The target is an archaeal TfoX N-terminal domain-containing protein, possibly just one domain of it. Its site spans several strands and their neighboring loops, where methionines and tyrosines lie among charged residues.

The target sequence: MPSGANSLEKVRSVLPEITARKMMGEYLLYMDGILFGGIYDDRLLLKITKASSTMLKEYDSALPYDGGGEMILFSEPYDEELLKKVVMAMVPELRK

The binder is an antibody Fv, which starts as: VH: EVQLVESGGGVVQPGRSLRLSCAASGFTFDDFIMHWVRQAPGKGLEWVAVITYNGSKKYYADSVKGRFTISRDNSKSTLYLQMNNLRAEDTAVYYCARSLEDDGKFDPENAGILEYWGQGTLVTVSS VL: QSVLTQPPSVSAAPGQKVTISCSGSSSDNGIYTYSWYQQLPGTAPKLLIYDDDDRASGIPDRFSGSKSGTSATLGITGLQTGDEADYYCGTDDDDETVAVFGGGTKLTVL

The two are predicted to dock like this:
């Protein structure tokens, strides 16, 4: 299912400096130009990195779509301080 | 060895239909999104359509919307393009193309990166 | 099509360096990634560069890519007559236009 703009706005309220690119009905999410995750079927999914896997041990995993790679489901209601911290920790790990 | 072999091109009159096929081998077809790209004689590349690995989403260039249908049969590792109501402007070499892999799988950031191309099949729409 | 703008032609002598530019419309803060394709006469396109600056498998390091904002550049050093081809930049544009190509640049090696 495509993701709605309301889901993006929820994430932007926590992470106002992100940019997003809509791609094939979903949103790709960038911090400082670095892709860290996306919104898939109105679910916030984060890439698995050393930081995200360590900081989000209690969070479930999910597939963005059938045949996709595993990601971490950052479920609602958002722990806003945790989301800020984990995304900022992920960015240096994902930078080329 | 990744191979993509297009077929089904030919000469047809305006308003007629053609169905193109692209036989894929050398990779797990089900794991990739697939594209059609065309090139009119003496002109540049024009993206035509894309289909997701399970066929659940399909996207088309405005120039072909409502007339062309992309499809796939994963059991036969084959991509298709059904072209209806053909116009002279559809005259082109039609290429199938496979998206870039990341660890053997599709990466959404790379959806528009076309790693492998077939040699193309010519469609001529002429009255 | 006002998608990606490339010069229609460039030329340089064998052994020299040439650059080919690709300018896009303004987008979400320059997040677009660019690819480059080579099309030798009478052949299918071949991927040269993806993710702005990564070379595809088997592409020699005399081919390079870079990006600045919404503009990308393909660089070719040590020009050879076999490099005469059409060169296309590509990117994705929006939700429904998954792949977009520039108009192409014809490289002549004189």
């Amino acid at each position: 299912m495509p993701s709605g703009a309301n889901s993006l706005e929820k994430v932007r309220s926590v992470l106002p400096e992100i940019t997003a690119r809509k791609m094939m009905g979903e949103y790709l999410l960038y911090m400082d130009g670095i892709l860290f995750g996306g919104i898939y079927d109105d679910r916030l999914l984060l890439k698995i990195t050393k930081a995200s896997s360590t900081m989000l041990k209690e969070y479930d995993s999910a597939l963005p779509y059938d045949g996709g790679g595993e990601m971490i489901l950052f479920s609602e209601p958002y722990d806003e301080e945790l989301l800020k911290k984990v995304v900022m920790a992920m960015v240096p790990e994902l930078r080329k | 060895e990744v191979q993509l072999v297009e077929s089904g091109g030919g000469v047809v009159q305006p308003g007629r239909s053609l169905r193109l096929s692209c036989a894929a081998s050398g990779f797990t077809f089900d794991d990739f999104i697939m594209h059609w790209v065309r090139q009119a004689p003496g002109k540049g590349l024009e993206w035509v359509a894309v289909i997701t690995y399970n066929g659940s989403k399909k996207y088309y260039a405005d120039s072909v919307k409502g007339r062309f249908t992309i499809s796939r049969d994963n059991s036969k590792s084959t991509l298709y393009l059904q072209m209806n109501n053909l116009r002279a402007e559809d005259t082109a070499v039609y290429y199938c193309a496979r998206s870039l892999e990341d660890d053997g799988k599709f990466d959404p950031e790379n959806a528009g990166i076309l790693e492998y191309w077939g040699q193309g099949t010519l469609v001529t729409v002429s009255s | 099509q006002s998608v990606l703008t490339q010069p229609p032609s460039v030329s340089a002598a064998p052994g020299q360096k040439v650059t080919i530019s690709c300018s896009g419309s303004s987008s979400d803060n320059g997040i677009y990634t660019y690819s480059w394709y080579q099309q030798l006469p009478g052949t299918a396109p071949k991927l040269l560069i993806y993710d702005d600056d990564d070379r595809a498998s088997g592409i020699p390091d005399r081919f390079s890519g870079s990006k600045s904002g919404t503009s990308a550049t393909l660089g070719i050093t040590g020009l050879q007559t076999g490099d005469e081809a059409d060169y296309y930049c590509g990117t994705d544009d929006d939700d429904e236009t998954v792949a977009v190509f520039g108009g192409g640049t014809k490289l002549t090696v004189l």

Numbering runs sequentially along each chain, without an antibody scheme. All structures and binding outcomes here are computed, not measured.

At the start, light-chain D92 pairs with target R21, light-chain D95 hydrogen-bonds to the backbone around target M24, and heavy-chain K57 pairs with target E26. Heavy-chain Y53, F106 and P108 gather around target Y65. Each round alters the best design so far, called the baseline.

Round 1 makes light-chain Y32M+D54Y, which is predicted to be tolerated, leaving the baseline unchanged. In CDR-L1, methionine only grazes target R21, where tyrosine rested against it. In CDR-L2, a salt bridge to target K96 gives way to packing. Either these contacts matter little or the changes offset each other.

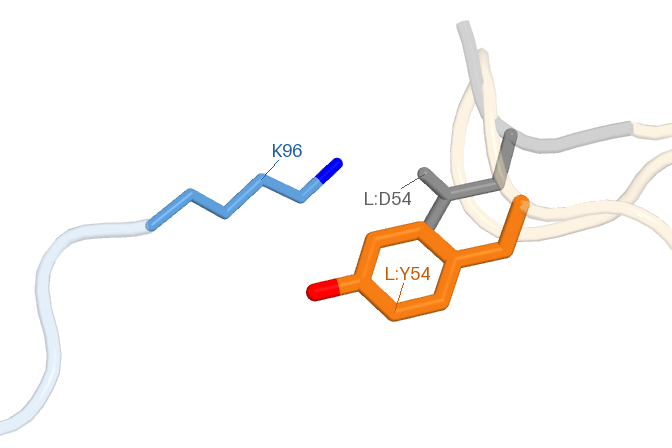
Light-chain D54Y beside target K96, with the old side chain gray, the new one orange and the target residue blue. Only one of the repeated predictions is pictured each time, with dashes for its possible hydrogen bonds; a bond that most other predictions lack is treated as absent in the text.

Round 2 tries heavy-chain P108L in CDR-H3, and it is predicted to boost binding. Proline touched only target Y65, while leucine also reaches M23 and M24. Its longer, branched side chain probably covers this nonpolar patch better. Although light-chain D53 loses its salt bridge to target K96, L108 joins the baseline.

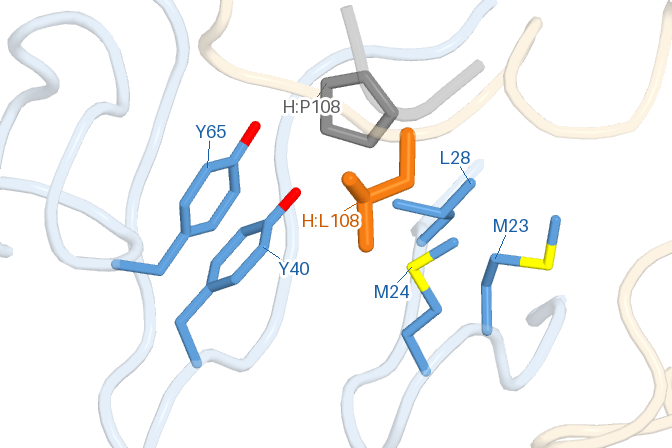
Heavy-chain P108L among target M23, M24, L28, Y40 and Y65.

In round 3, heavy-chain F106Y comes out about level in the prediction and is not kept. Either CDR-H3 residue lies against target K47, G69 and M71 and makes a backbone hydrogen bond to Y40. Tyrosine also touches target P64, with no evident benefit.

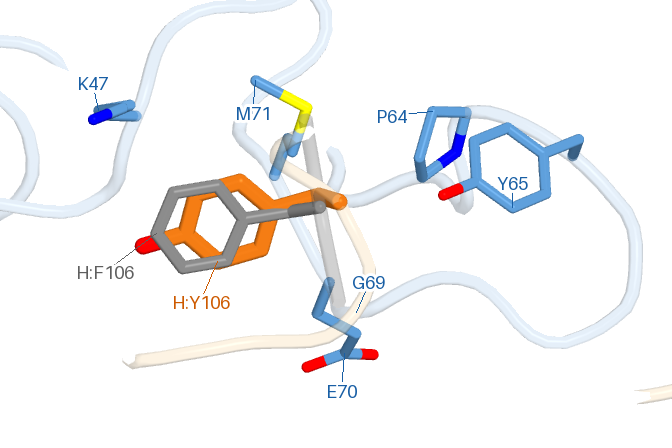
Heavy-chain F106Y near target K47, P64, G69 and M71.

Heavy-chain N54S, in round 4, is predicted to be tolerated. The shorter serine in CDR-H2 still touches target D66 but gives up asparagine's hydrogen bonds to it, suggesting that those bonds contribute little. The baseline retains N54.

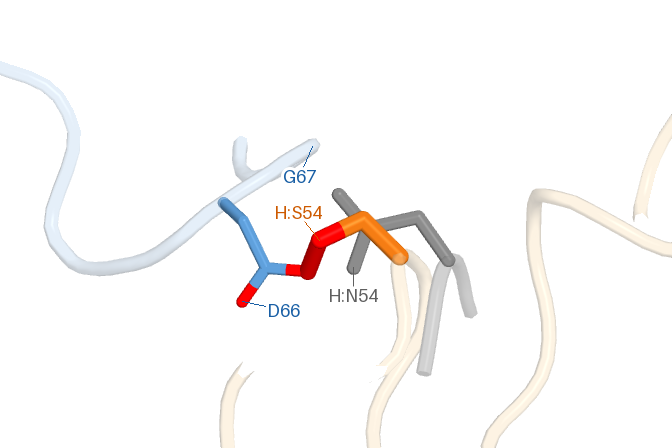
Heavy-chain N54S next to target D66 and G67.

Round 5 combines heavy-chain K57E + light-chain D95N, and the predicted effect is negative. K57 formed a salt bridge with target E26, which glutamate would be expected to repel. In CDR-L3, N95 loses the hydrogen bonds that aspartate made to the backbone of target M24 and G25. Either loss could be responsible, and neither substitution is kept.

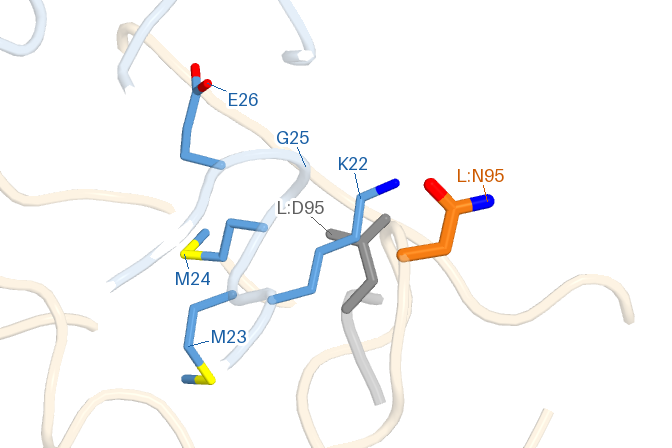
Light-chain D95N alongside the target stretch from K22 to E26.

Round 6 brings heavy-chain T52W + light-chain D94S, a pair predicted to be advantageous. Threonine in CDR-H2 touched target M24 alone, whereas the broad tryptophan ring spans M24 and Y65. Light-chain position 94 only brushes target K22 before and after. The contacts point toward tryptophan, but this round cannot separate the two, and both enter the baseline.

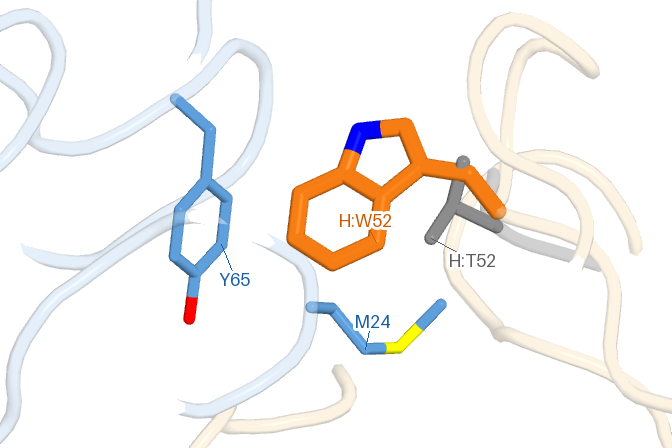
Heavy-chain T52W with target M24 and Y65, the old binder overlaid on the new pose.

In round 7, heavy-chain Y59R+L108T comes out far behind in the prediction and is dropped. In the baseline, L108 nestles against target M23, E26, L28 and Y40, while the smaller, polar threonine touches only Y65. R59 in CDR-H2 stays against target M24 and adds a hydrogen bond to its backbone. Lost leucine packing is a plausible cause, though arginine may also contribute.

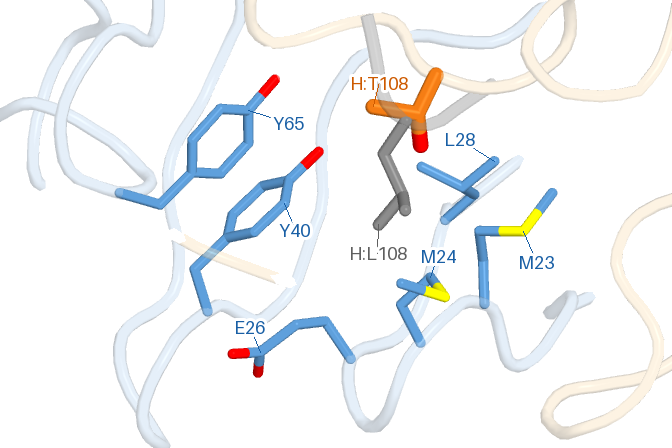
Heavy-chain L108T amid target M23, M24, E26, L28, Y40 and Y65.

Round 8 tests light-chain S94V, which is predicted to diminish binding. Both side chains hardly reach target K22, but neighboring light-chain D95 loses its packing on K22 and hydrogen bonds to the backbone of target M24 and G25. Branched valine may act indirectly by shifting CDR-L3. Serine stays.

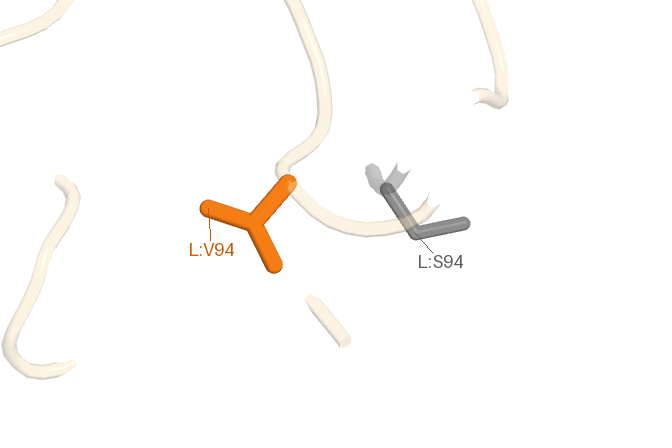
Light-chain S94V, with no target residue near enough to be drawn.

For heavy-chain Y53S in round 9, the predicted effect is negative. The CDR-H2 tyrosine lay against target Y65 and D66 and hydrogen-bonded to the D66 backbone. Serine scarcely reaches D66 and seems too small to cover Y65, so the baseline stands.

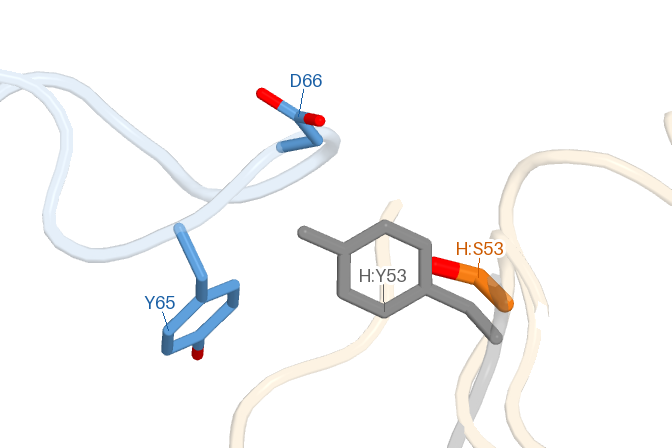
Heavy-chain Y53S facing target Y65 and D66.

Round 10 introduces heavy-chain L108F, predicted to be severely damaging. Phenylalanine contacts target M23, E26, Y40 and Y65, but loses leucine's packing on M24 and L28 and its backbone hydrogen bond to Y65. Being hydrophobic is apparently not enough here, as a rigid, flat ring may fit poorly where leucine sits well. Leucine remains.

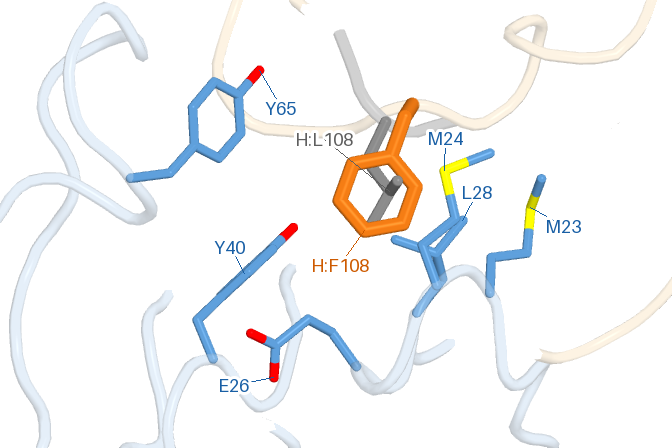
Heavy-chain L108F among target M23, M24, E26, L28, Y40 and Y65.

Round 11 makes the reversal heavy-chain W52T, which comes out behind in the prediction. Threonine still touches target M24 but no longer reaches Y65. Because light-chain S94 is present in both designs, this comparison isolates a benefit from tryptophan, which stays in the baseline.

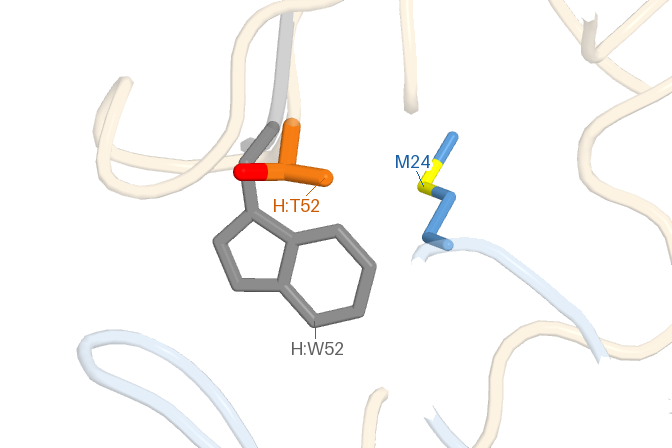
Heavy-chain W52T by target M24, the old binder overlaid on the new pose.

In round 12, heavy-chain E109M is predicted to diminish binding sharply and is discarded. Both residues rest against target L35 from CDR-H3, so the contacts do not explain the drop. One possibility is that the negative charge matters, with target K47 nearby.

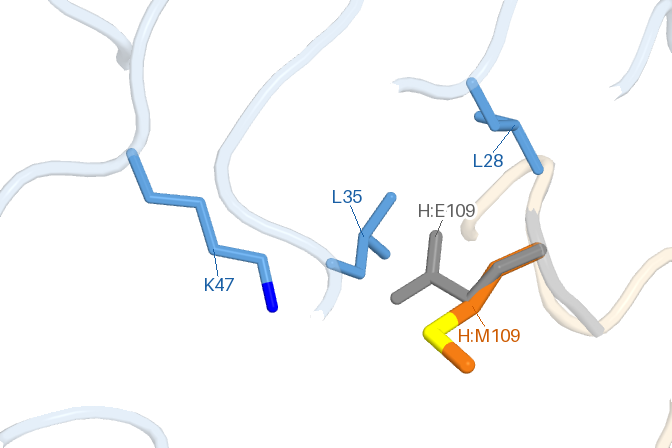
Heavy-chain E109M near target L28, L35 and K47.

Heavy-chain Y59H, in round 13, falls far behind in the prediction. Tyrosine leaned on target M24, but the histidine variant cannot be placed reliably on the target, so its contacts are unknown. The smaller, more polar ring may be a poorer partner for methionine. The baseline keeps Y59.

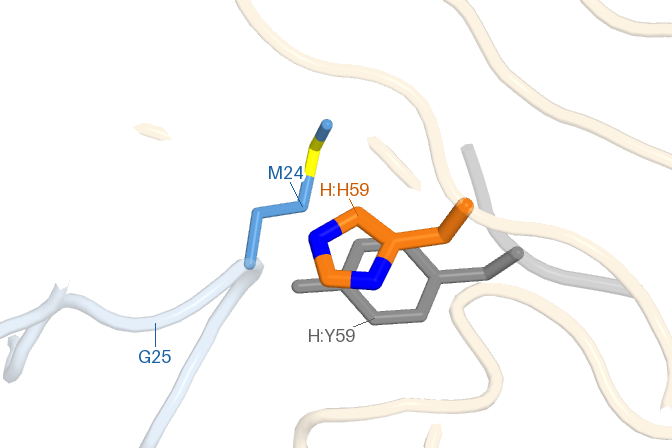
Heavy-chain Y59H with target M24 and G25.

Round 14 tries heavy-chain Y53F, and the predicted effect is positive. Removing the hydroxyl preserves packing on target Y65 while contact with D66 disappears, hydrogen bond included. Elsewhere, light-chain D51 gains a salt bridge to target K96. Nonpolar contact with Y65 seems to be what position 53 needs, and F53 is carried forward.

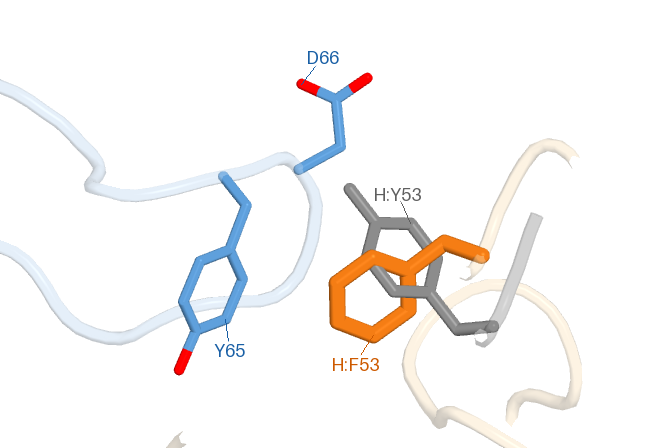
Heavy-chain Y53F beside target Y65 and D66.

In round 15, heavy-chain F53M comes out ahead in the prediction and becomes the baseline. Methionine also lies against target Y65, and the light-chain D51 salt bridge disappears again. No new contact accounts for the gain, though a flexible nonpolar chain may settle against the target's ring more comfortably.

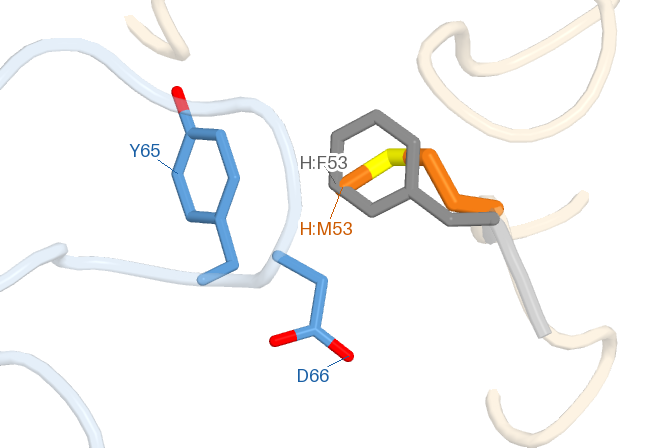
Heavy-chain F53M next to target Y65 and D66.

Round 16 makes light-chain N29K, which is predicted to leave binding about the same. Neither residue holds a lasting contact with the target from this CDR-L1 position, which probably explains why the added charge matters so little. The baseline is unchanged.

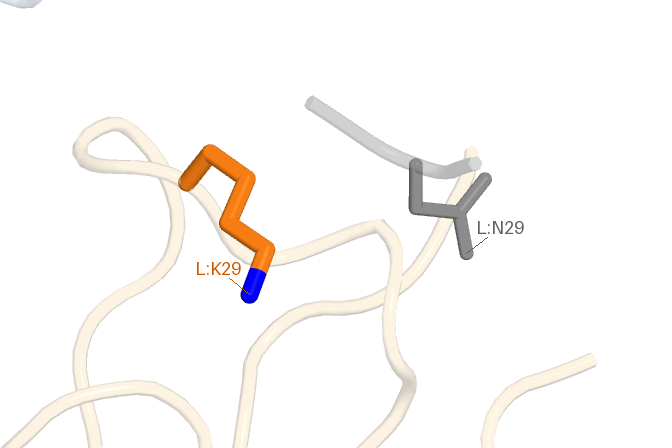
Light-chain N29K, the old binder overlaid on the new pose, with no target residue near enough to be drawn.

The best design overall is the one from round 15, carrying heavy-chain T52W+Y53M+P108L and light-chain D94S. It comes out far ahead of the start in the prediction, and its interface is modelled with confidence.

Its sequence: VH: EVQLVESGGGVVQPGRSLRLSCAASGFTFDDFIMHWVRQAPGKGLEWVAVIWMNGSKKYYADSVKGRFTISRDNSKSTLYLQMNNLRAEDTAVYYCARSLEDDGKFDLENAGILEYWGQGTLVTVSS VL: QSVLTQPPSVSAAPGQKVTISCSGSSSDNGIYTYSWYQQLPGTAPKLLIYDDDDRASGIPDRFSGSKSGTSATLGITGLQTGDEADYYCGTDDSDETVAVFGGGTKLTVL

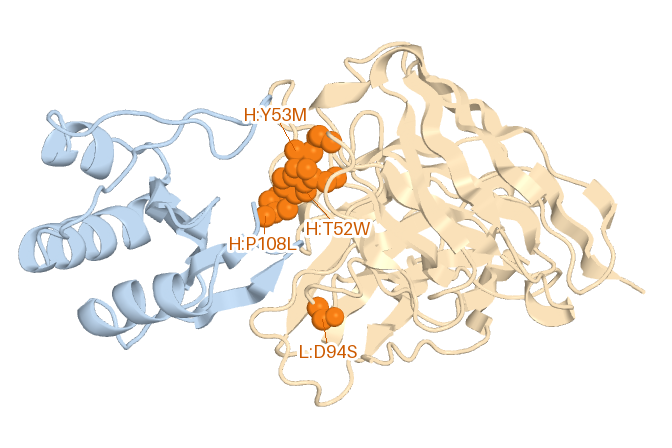
The whole final complex, with the target pale blue, the binder pale orange and side chains that differ from the start as orange spheres.

Against this target, the predictions favor well-fitted nonpolar side chains around target M23, M24 and Y65. On the heavy chain, that means leucine at 108 reaching target M23, L28 and Y40, tryptophan at 52 spanning M24 and Y65, methionine at 53 against Y65, and tyrosine at 59 against M24.

Around that core, the favored design keeps complementary polar partners. Heavy-chain K57 pairs with target E26, and heavy-chain E109 pairs with target K47 in the final model. Light-chain D92 meets target R21, while light-chain D95 holds the target backbone near M24. Of these, only E109 is tested alone.

The predictions disfavor phenylalanine or proline at heavy-chain 108, small polar residues at heavy-chain 52 and 53, histidine at heavy-chain 59, methionine at heavy-chain 109 and valine at light-chain 94. They also argue against the pairs heavy-chain Y59R+L108T and heavy-chain K57E + light-chain D95N. Hydrogen bonds to target D66 appear dispensable, so close packing on its neighbor Y65 looks like the better investment.